Client: How does a small helical binder grip a site where greasy leucines, isoleucines and valines lie among serines, lysines and exposed backbone? The target is Temperature shock-inducible protein 1 from Naumovozyma dairenensis, possibly just one domain of it.

Target sequence: MNAKIVTLLAATLASASAVSAEESPSTSDLMELNILLNDVSSNLKDYLTLAITPGSVFSKDNMPAGLIDLGVALANATDDSYTSLYKNVDFKAVDTLVTKLPWYSSRIEPTLSSILSLLES

Starting binder: QKELEKYKKNKKDAFKFFIKVILKLRKAEDEEDYEKLKKKYLKLGDKFEKAIDNGEDLEDIIDEV

The predicted pose of the binder on its target:
């Protein structure tokens, strides 16, 4: 099994455990978010190029609510307290961002498909 | 085991770098300043990826943001 896939599955399951039961994000929402965050970490230059492009999905005006706060907490994390911020993320906006990425069909959707397949087996 | 810990550290450092860049870009006050930051961060992004490939520490590059 690909180390990237295993890491994403583990992060998704850990995120689901850490989120409170009330109005919690679904496992699939957490999975999609963790795939995005890992893809940023793995493909830094692609995301830098988007971040500097006015009007892009990663520009400052299009950033999903709560995502920057989560990102700052994750970047500075020494424990898993950042996981309480998942509930503040606008996952509908995250889904819109993710599906509009130029590499959605080549990199993001296949990864999501692979993890969903493992969870269903 | 040591490979997994290095992988995790590099991922965290890449994410930290990206977030710091985003925060700086949000604070740009005019188009000239923004264009200078664009050039700086594309160059630093290249430097960052090369440092990962060479197994080098990433802290100095993050500090340059």
């Amino acid at each position: 099994m690909n180390a990237k896939i295993v890491t994403l599955l583990a992060a998704t399951l850990a995120s689901a455990s850490a989120v409170s039961a009330e109005e919690s994000p679904s496992t699939s929402d957490l999975m999609e978010l963790n795939i995005l965050l890992n893809d940023v970490s793995s493909n830094l230059k692609d995301y830098l190029t988007l971040a500097i492009t006015p009007g892009s999905v990663f520009s400052k005006d299009n950033m999903p609510a709560g995502l920057i706060d989560l990102g700052v907490a994750l970047a500075n994390a020494t424990d898993d307290s950042y996981t309480s911020l998942y509930k503040n993320v606008d996952f509908k906006a995250v889904d819109t961002l993710v599906t509009k990425l130029p590499w959605y069909s080549s990199r993001i959707e296949p990864t999501l498909s692979s993890i969903l397949s493992l969870l269903e087996s | 085991q040591k490979e997994l810990e290095k992988y995790k550290k590099n991922k965290k450092d890449a994410f930290k770098f990206f977030i710091k860049v985003i925060l700086k870009l949000r604070k740009a006050e005019d188009e000239e300043d923004y264009e200078k930051l664009k050039k700086k961060y594309l160059k630093l992004g290249d430097k960052f990826e090369k440092a990962i490939d060479n197994g080098e520490d990433l802290e100095d590059i993050i500090d340059e943001v």

Consultant: It has to cover nonpolar surface without stranding polar groups away from water. The structures and binding changes discussed here all come from computation, with nothing measured in a lab. Each step edits the parent sequence, the best design so far, and is compared with it.

Client: What happens with Ile22Thr in the binder's first helix and Lys38Pro in its second?

Consultant: The pair ranks about the same, so the parent sequence stays. Ile22 only grazes target Ala51, Phe58 and Ile68, while threonine settles against Ile68. Proline, like lysine, touches target Ile52, although binder Tyr34 loses hold of that residue. Gains and losses may cancel.

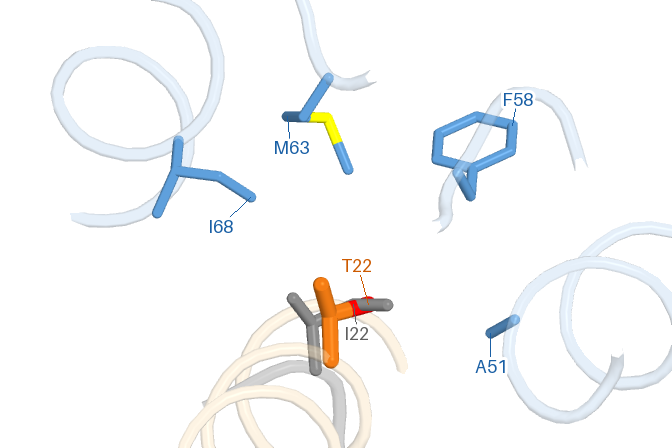
Ile22Thr near target Ala51, Phe58, Met63 and Ile68, with the old side chain gray, the new one orange and target residues blue. The close-ups each come from a single predicted structure, whose polar contacts are dashed; some don't hold up in repeat predictions, and the text doesn't count them.

Client: And Ala14Glu with Ile19Val, both in the first helix?

Consultant: Predicted binding is weaker, and neither is kept. Glutamate rests on target Ser41 as alanine does, but brings a charge to the interface. Valine, one carbon shorter than isoleucine, keeps target Gly71 and Val72 but misses Ala75. Either change could be responsible.

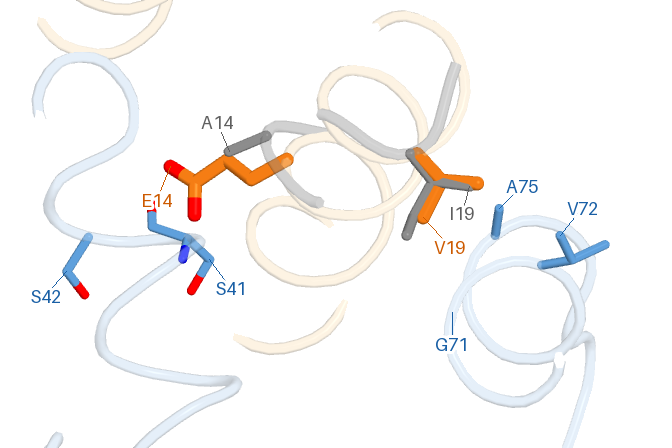
Ile19Val and Ala14Glu beside target Ser41, Ser42, Gly71, Val72 and Ala75.

Client: What about Arg26Trp, late in the first helix, with Lys38Ser?

Consultant: This design ranks far better and becomes the parent sequence. Arginine lies against target Lys60 alone, pairing like charges. Tryptophan spreads over target Ser59, Lys60, Met63 and Ile68 and hydrogen-bonds to the backbone of Phe58. Binder Ile22 and Leu23 also gain packing, while Ser38 retains the contact with target Ile52. The broad ring with its hydrogen-bond donor is the likelier cause, though the edits arrive together.

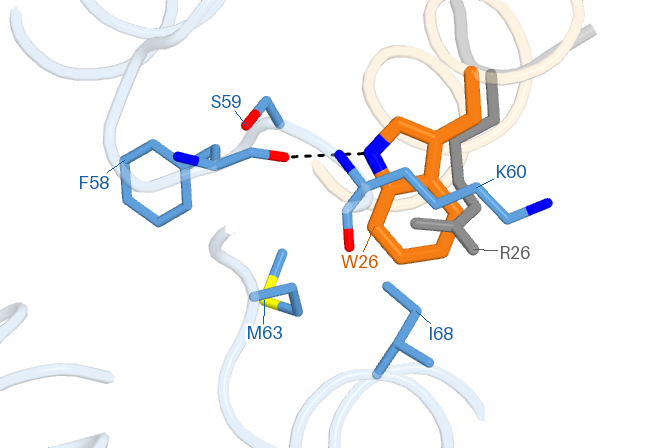
Arg26Trp among target Phe58, Ser59, Lys60, Met63 and Ile68.

Client: How do Leu42Met and Phe48Ile fare in the second helix?

Consultant: The modelled interaction gets stronger, and both join the parent sequence. Leucine reaches only target Ile52, whereas the longer, flexible methionine also lies along Lys45, Leu48 and Thr49. Binder Ile48 meets target Leu44 as phenylalanine does. Wider coverage by methionine plausibly helps, but its share is not isolated.

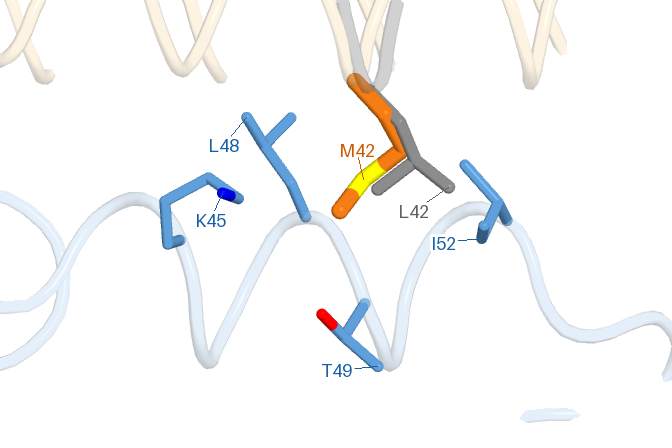
Leu42Met with target Lys45, Leu48, Thr49 and Ile52.

Client: Take Tyr34Trp in the second helix and Glu64Gln in the third.

Consultant: Predicted binding is essentially unchanged, so they are set aside. Tyrosine hydrogen-bonds to the backbone of target Ala51 and touches Ile52 and Pro54. Tryptophan bonds to the Ile52 backbone instead and leaves Pro54, so one donor may substitute for another. Neither residue at binder position 64 has a lasting target contact.

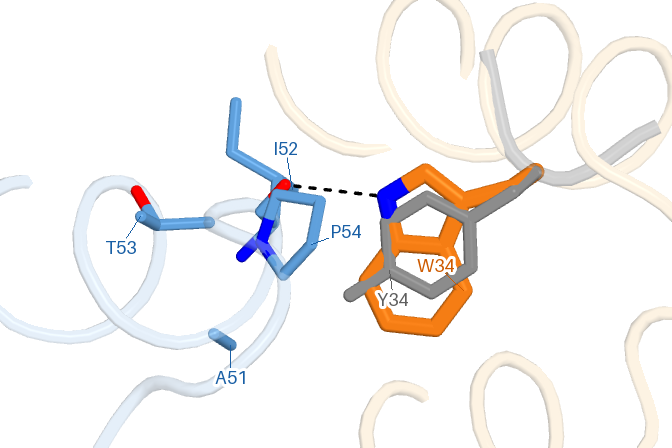
Tyr34Trp near target Ala51, Ile52, Thr53 and Pro54.

Client: What if Ile19Val comes with Ile48Phe, restoring that phenylalanine?

Consultant: The combination ranks worse and is dropped. In this parent sequence, Ile19 touches target Ile68, Gly71 and Val72, and valine loses Ile68. Either residue at binder position 48 meets target Leu44. Both designs with Val19 lose ground, suggesting that isoleucine's reach matters, although each has another edit.

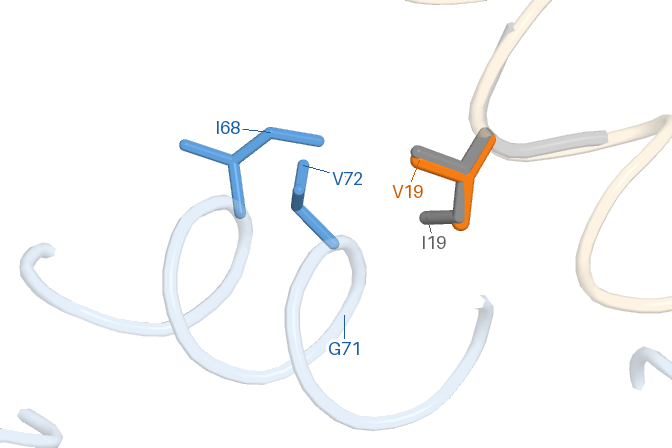
Ile19Val against target Ile68, Gly71 and Val72.

Client: And Lys12Arg in the first helix with Glu49Val in the second?

Consultant: The ranking holds about level, and the parent sequence stands. Arginine preserves lysine's hydrogen bond to the backbone of target Ala77. Valine gives up glutamate's bond to the backbone of target Lys45 but still leans on that residue, so the bond appears dispensable here.

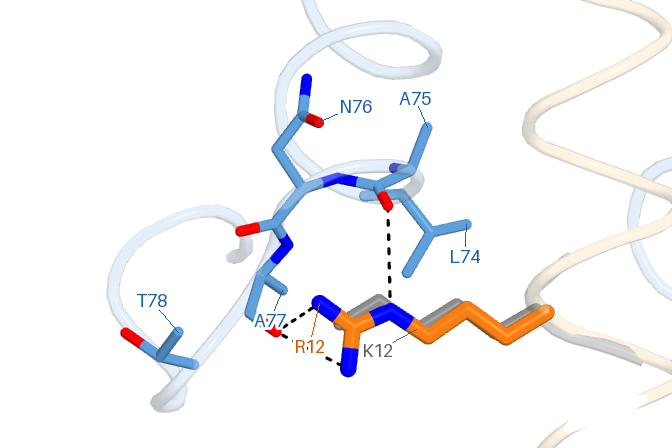
Lys12Arg beside target Leu74, Ala75, Asn76, Ala77 and Thr78.

Client: What do Phe17Ile and Ile22Leu do in the first helix?

Consultant: They are expected to reduce affinity and are not kept. Phenylalanine spans target Leu44 and Leu48, while isoleucine reaches only Leu44. Binder position 22 touches target Phe58 either way. Losing the ring's nonpolar coverage is a reasonable explanation, though binder Ile19 also shifts off target Ile68.

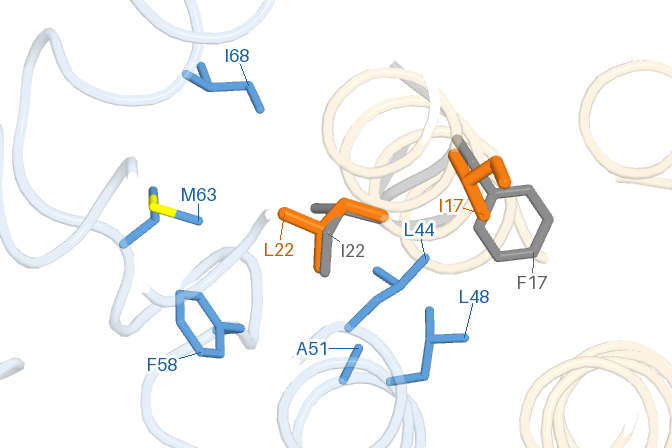
Ile22Leu and Phe17Ile with target Leu44, Leu48, Ala51, Phe58, Met63 and Ile68.

Client: How about the first-helix neighbours Ala14Thr and Phe15Val?

Consultant: The modelled interaction is about as strong as before, leaving the parent sequence in place. Phe15 covers target Leu37, Val40, Gly71, Leu74 and Ala75, whereas valine merely brushes Leu37 and Ser41. Threonine, however, turns alanine's glancing contact with target Ser41 and Leu44 into packing. That may compensate, but the contacts do not fully explain the tie.

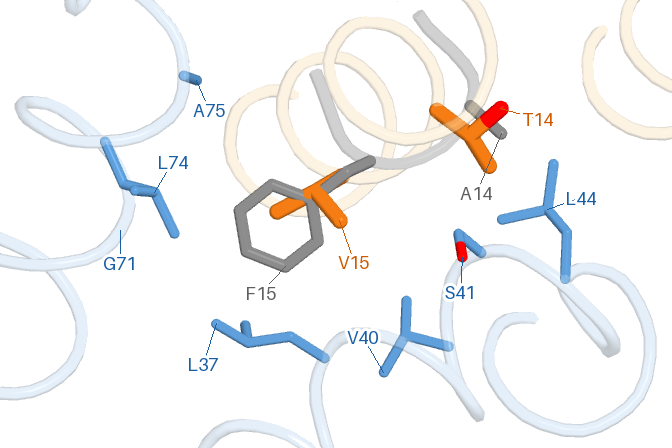
Phe15Val and Ala14Thr near target Leu37, Val40, Ser41, Leu44, Gly71, Leu74 and Ala75.

Client: And Ala14Ser with Trp26Phe?

Consultant: Predicted binding weakens, so Ala14 and Trp26 stay. Serine, like alanine, hardly meets target Ser41 and Leu44. Phenylalanine keeps target Ser59, Lys60 and Met63 but loses Ile68 and the hydrogen bond to Phe58, despite a new bond from its own backbone to Lys60. Tryptophan's larger ring and NH group probably suit this spot better.

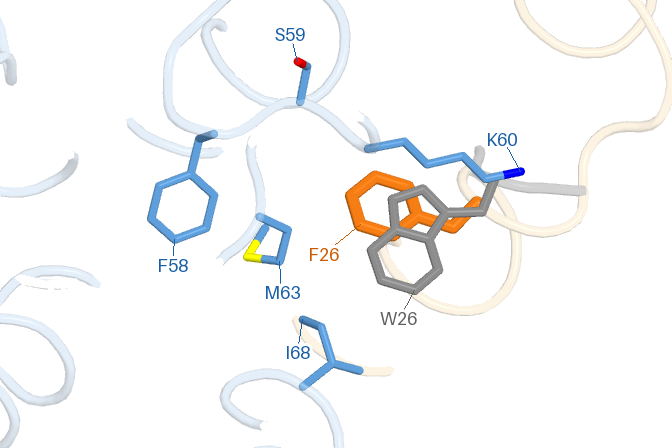
Trp26Phe among target Phe58, Ser59, Lys60, Met63 and Ile68.

Client: What comes of Leu25Arg in the first helix with Glu49Lys?

Consultant: The result ranks far worse and is discarded. Leucine sits on target Ala51 and Ile52. Arginine keeps Ile52 and bonds to its backbone, but abandons Ala51, as does binder Tyr34. The new lysine loses glutamate's hold on target Lys45. Placing positive charges on a nonpolar patch and near another lysine could both be costly.

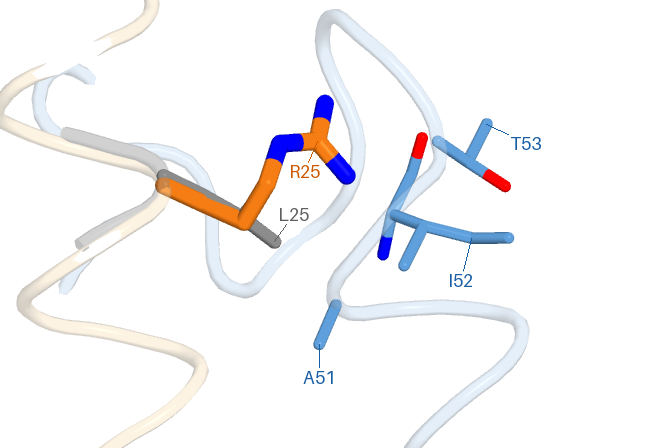
Leu25Arg beside target Ala51, Ile52 and Thr53.

Client: And Val21Leu in the first helix with Glu49Ala?

Consultant: Predicted binding is much weaker, and both are left behind. Leucine touches target Leu48 as valine does, but binder Phe18 loses target Leu44 and binder Leu25 loses target Ala51, perhaps through crowding. Alanine also drops the contact with target Lys45, so the cost cannot be assigned to either edit.

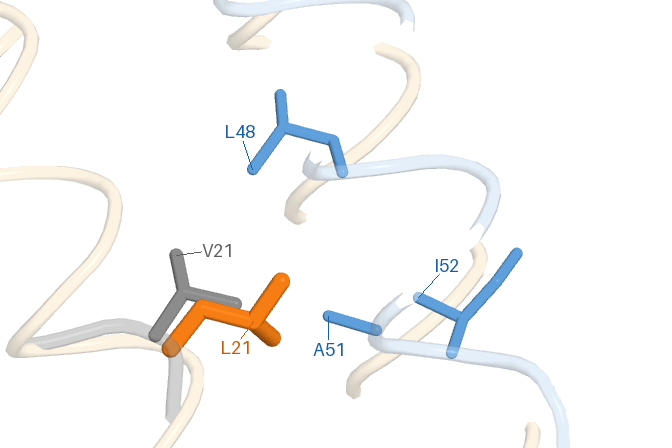
Val21Leu near target Leu48, Ala51 and Ile52.

Client: What about Phe15Tyr with Asp46Glu in the second helix?

Consultant: They are expected to reduce affinity sharply, so the parent sequence remains. Glutamate maintains aspartate's salt bridge to target Lys45. Tyrosine retains target Leu37 and Leu74 but loses Val40, Gly71 and Ala75, and binder Ile19 slips off target Ile68 and Val72. The added hydroxyl may fit poorly in this nonpolar patch.

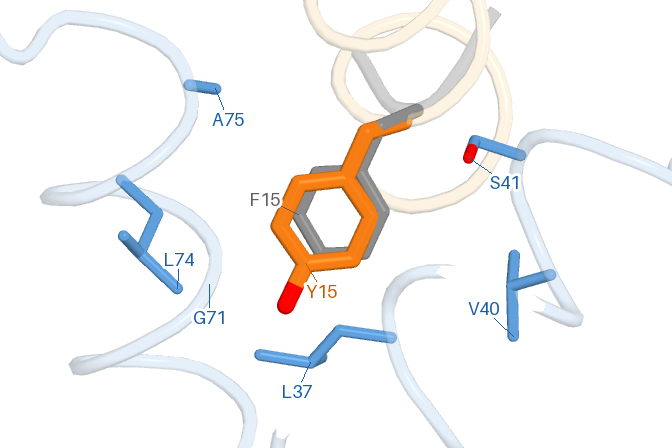
Phe15Tyr with target Leu37, Val40, Ser41, Gly71, Leu74 and Ala75.

Client: How do Tyr34Phe and Gly45Arg, both in the second helix, compare?

Consultant: The modelled interaction gets weaker, and neither carries forward. Phenylalanine lies on target Ile52, Thr53 and Pro54 but lacks the hydroxyl for bonding to Ala51. Glycine scarcely touches target Lys45 and Leu48; arginine contacts both and hydrogen-bonds to Thr49, while binder Met42 loses those first two residues. The missing bond or competition with methionine may outweigh the new contacts.

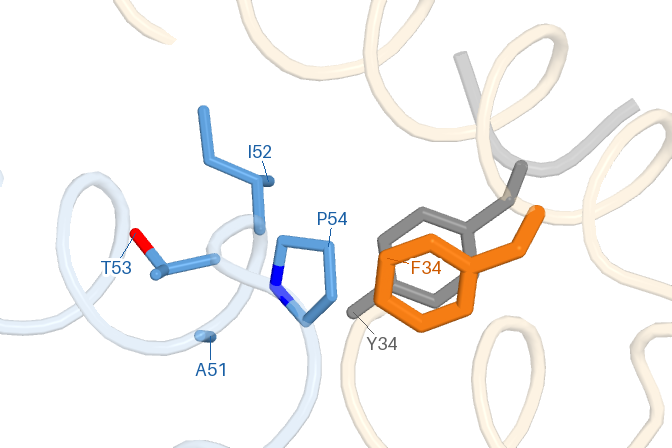
Tyr34Phe beside target Ala51, Ile52, Thr53 and Pro54.

Client: Suppose Phe15Tyr is paired with its neighbour Lys16Arg.

Consultant: That ranks worse and is not adopted. Arginine rests on target Ala75 just as lysine does. Tyrosine hydrogen-bonds to the backbone of target Leu37 and touches Ser41 and Ala75, but leaves Val40, Gly71 and Leu74. Even with a bonding partner, the hydroxyl seems to disturb the ring's seating.

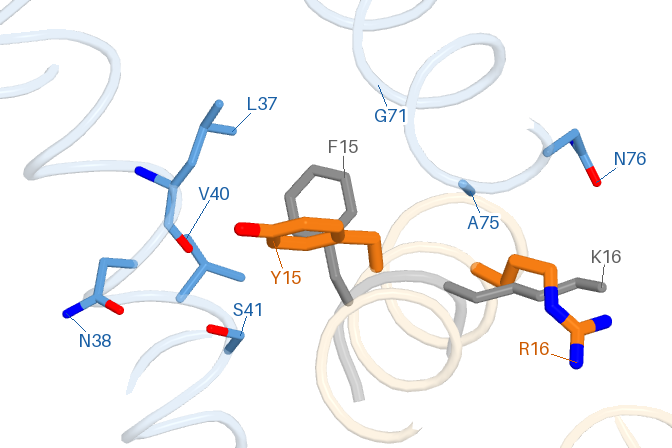
Phe15Tyr and Lys16Arg near target Leu37, Asn38, Val40, Ser41, Gly71, Ala75 and Asn76.

Client: And Phe15Leu with Ser38Ala?

Consultant: Predicted binding is weaker, so the parent sequence is retained. Leucine keeps only target Leu74 from phenylalanine's patch, while alanine matches serine's contact with target Ile52. Lost coverage is a plausible cause, but the tie with valine, alongside Thr14, shows that a smaller residue there does not always lower the ranking.

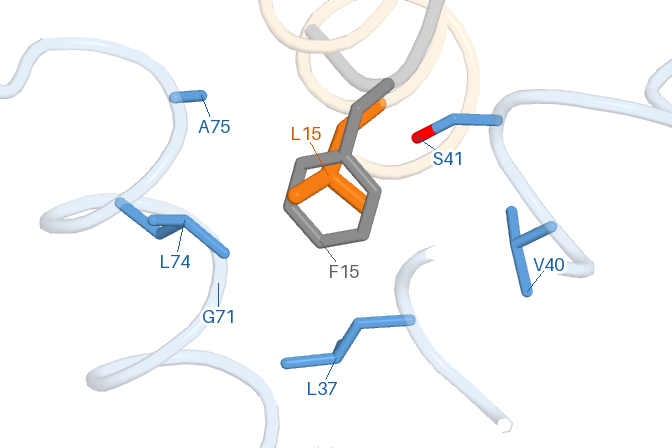
Phe15Leu among target Leu37, Val40, Ser41, Gly71, Leu74 and Ala75.

Client: What follows from Lys16Leu with Met42Val?

Consultant: The modelled interaction gets far weaker, and both are rejected. Leucine preserves lysine's contact with target Ala75. Valine gives up methionine's stretch across target Lys45, Leu48 and Thr49 and only skims Ile52. A short, branched side chain probably cannot span that gap, though binder Phe15 and Ile19 also lose some packing.

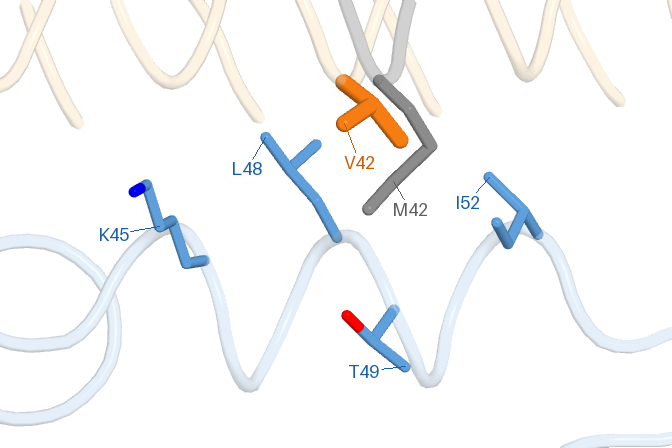
Met42Val with target Lys45, Leu48, Thr49 and Ile52.

Client: And Leu23Val in the first helix with Glu49Thr?

Consultant: This ranks far worse, leaving the parent sequence unchanged. Valine nearly loses leucine's contact with target Ile68. Threonine still touches target Lys45 but lacks glutamate's hydrogen bond. Since the similarly shaped Val49 is tolerated without that bond, the shortening at binder position 23 or threonine's polarity may matter more.

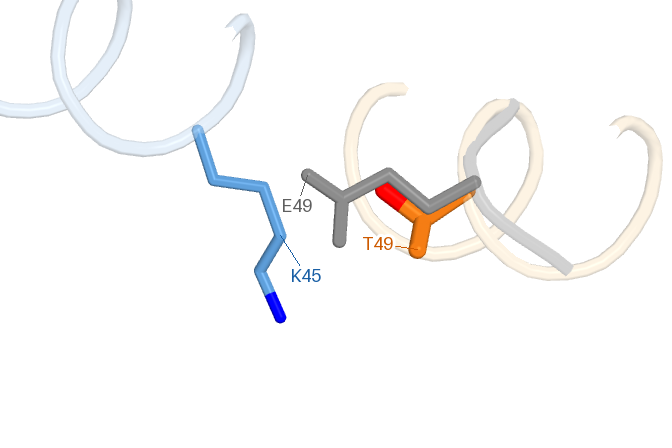
Glu49Thr beside target Lys45.

Client: Which design comes out best overall?

Consultant: The one carrying Arg26Trp, Lys38Ser, Leu42Met and Phe48Ile. It ranks far better than the start, and its interface is predicted with confidence.

Final binder: QKELEKYKKNKKDAFKFFIKVILKLWKAEDEEDYEKLSKKYMKLGDKIEKAIDNGEDLEDIIDEV

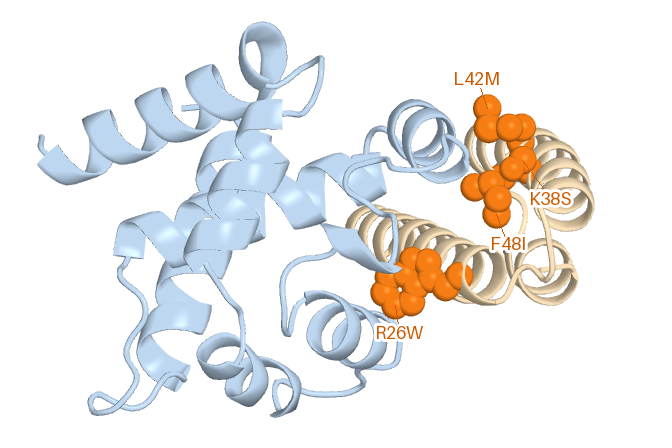
The whole final complex, with the target pale blue, the binder pale orange and side chains that differ from the start as orange spheres.

Client: So what does this target want from a binder?

Consultant: The predictions favor a broad nonpolar face with polar contacts at its edges, though paired edits make individual preferences tentative. On the binder's first helix, that means Phe17 and Phe18 over target Leu44 and Leu48, Phe15 between target Leu37 and Leu74, Ile19 and Leu23 reaching target Ile68, and Val21 and Leu25 on target Leu48 and Ile52 respectively. Position 26 suits a large aromatic donor, tryptophan, against the target loop from Phe58 to Met63.

On the second helix, they favor a long, flexible methionine at 42 and an aromatic donor at 34 for the backbone of target Ala51 or Ile52. Binder Asp46 and Glu49 meet target Lys45, and binder Lys11 and Lys12 supply hydrogen bonds at the rim.

The changes to avoid, as predicted, are shortening positions 19, 23 or 42, enlarging Val21, adding a hydroxyl to Phe15, and placing positive charge at 25, 45 or 49. An edit that adds a contact can still rank worse when its neighbours lose theirs.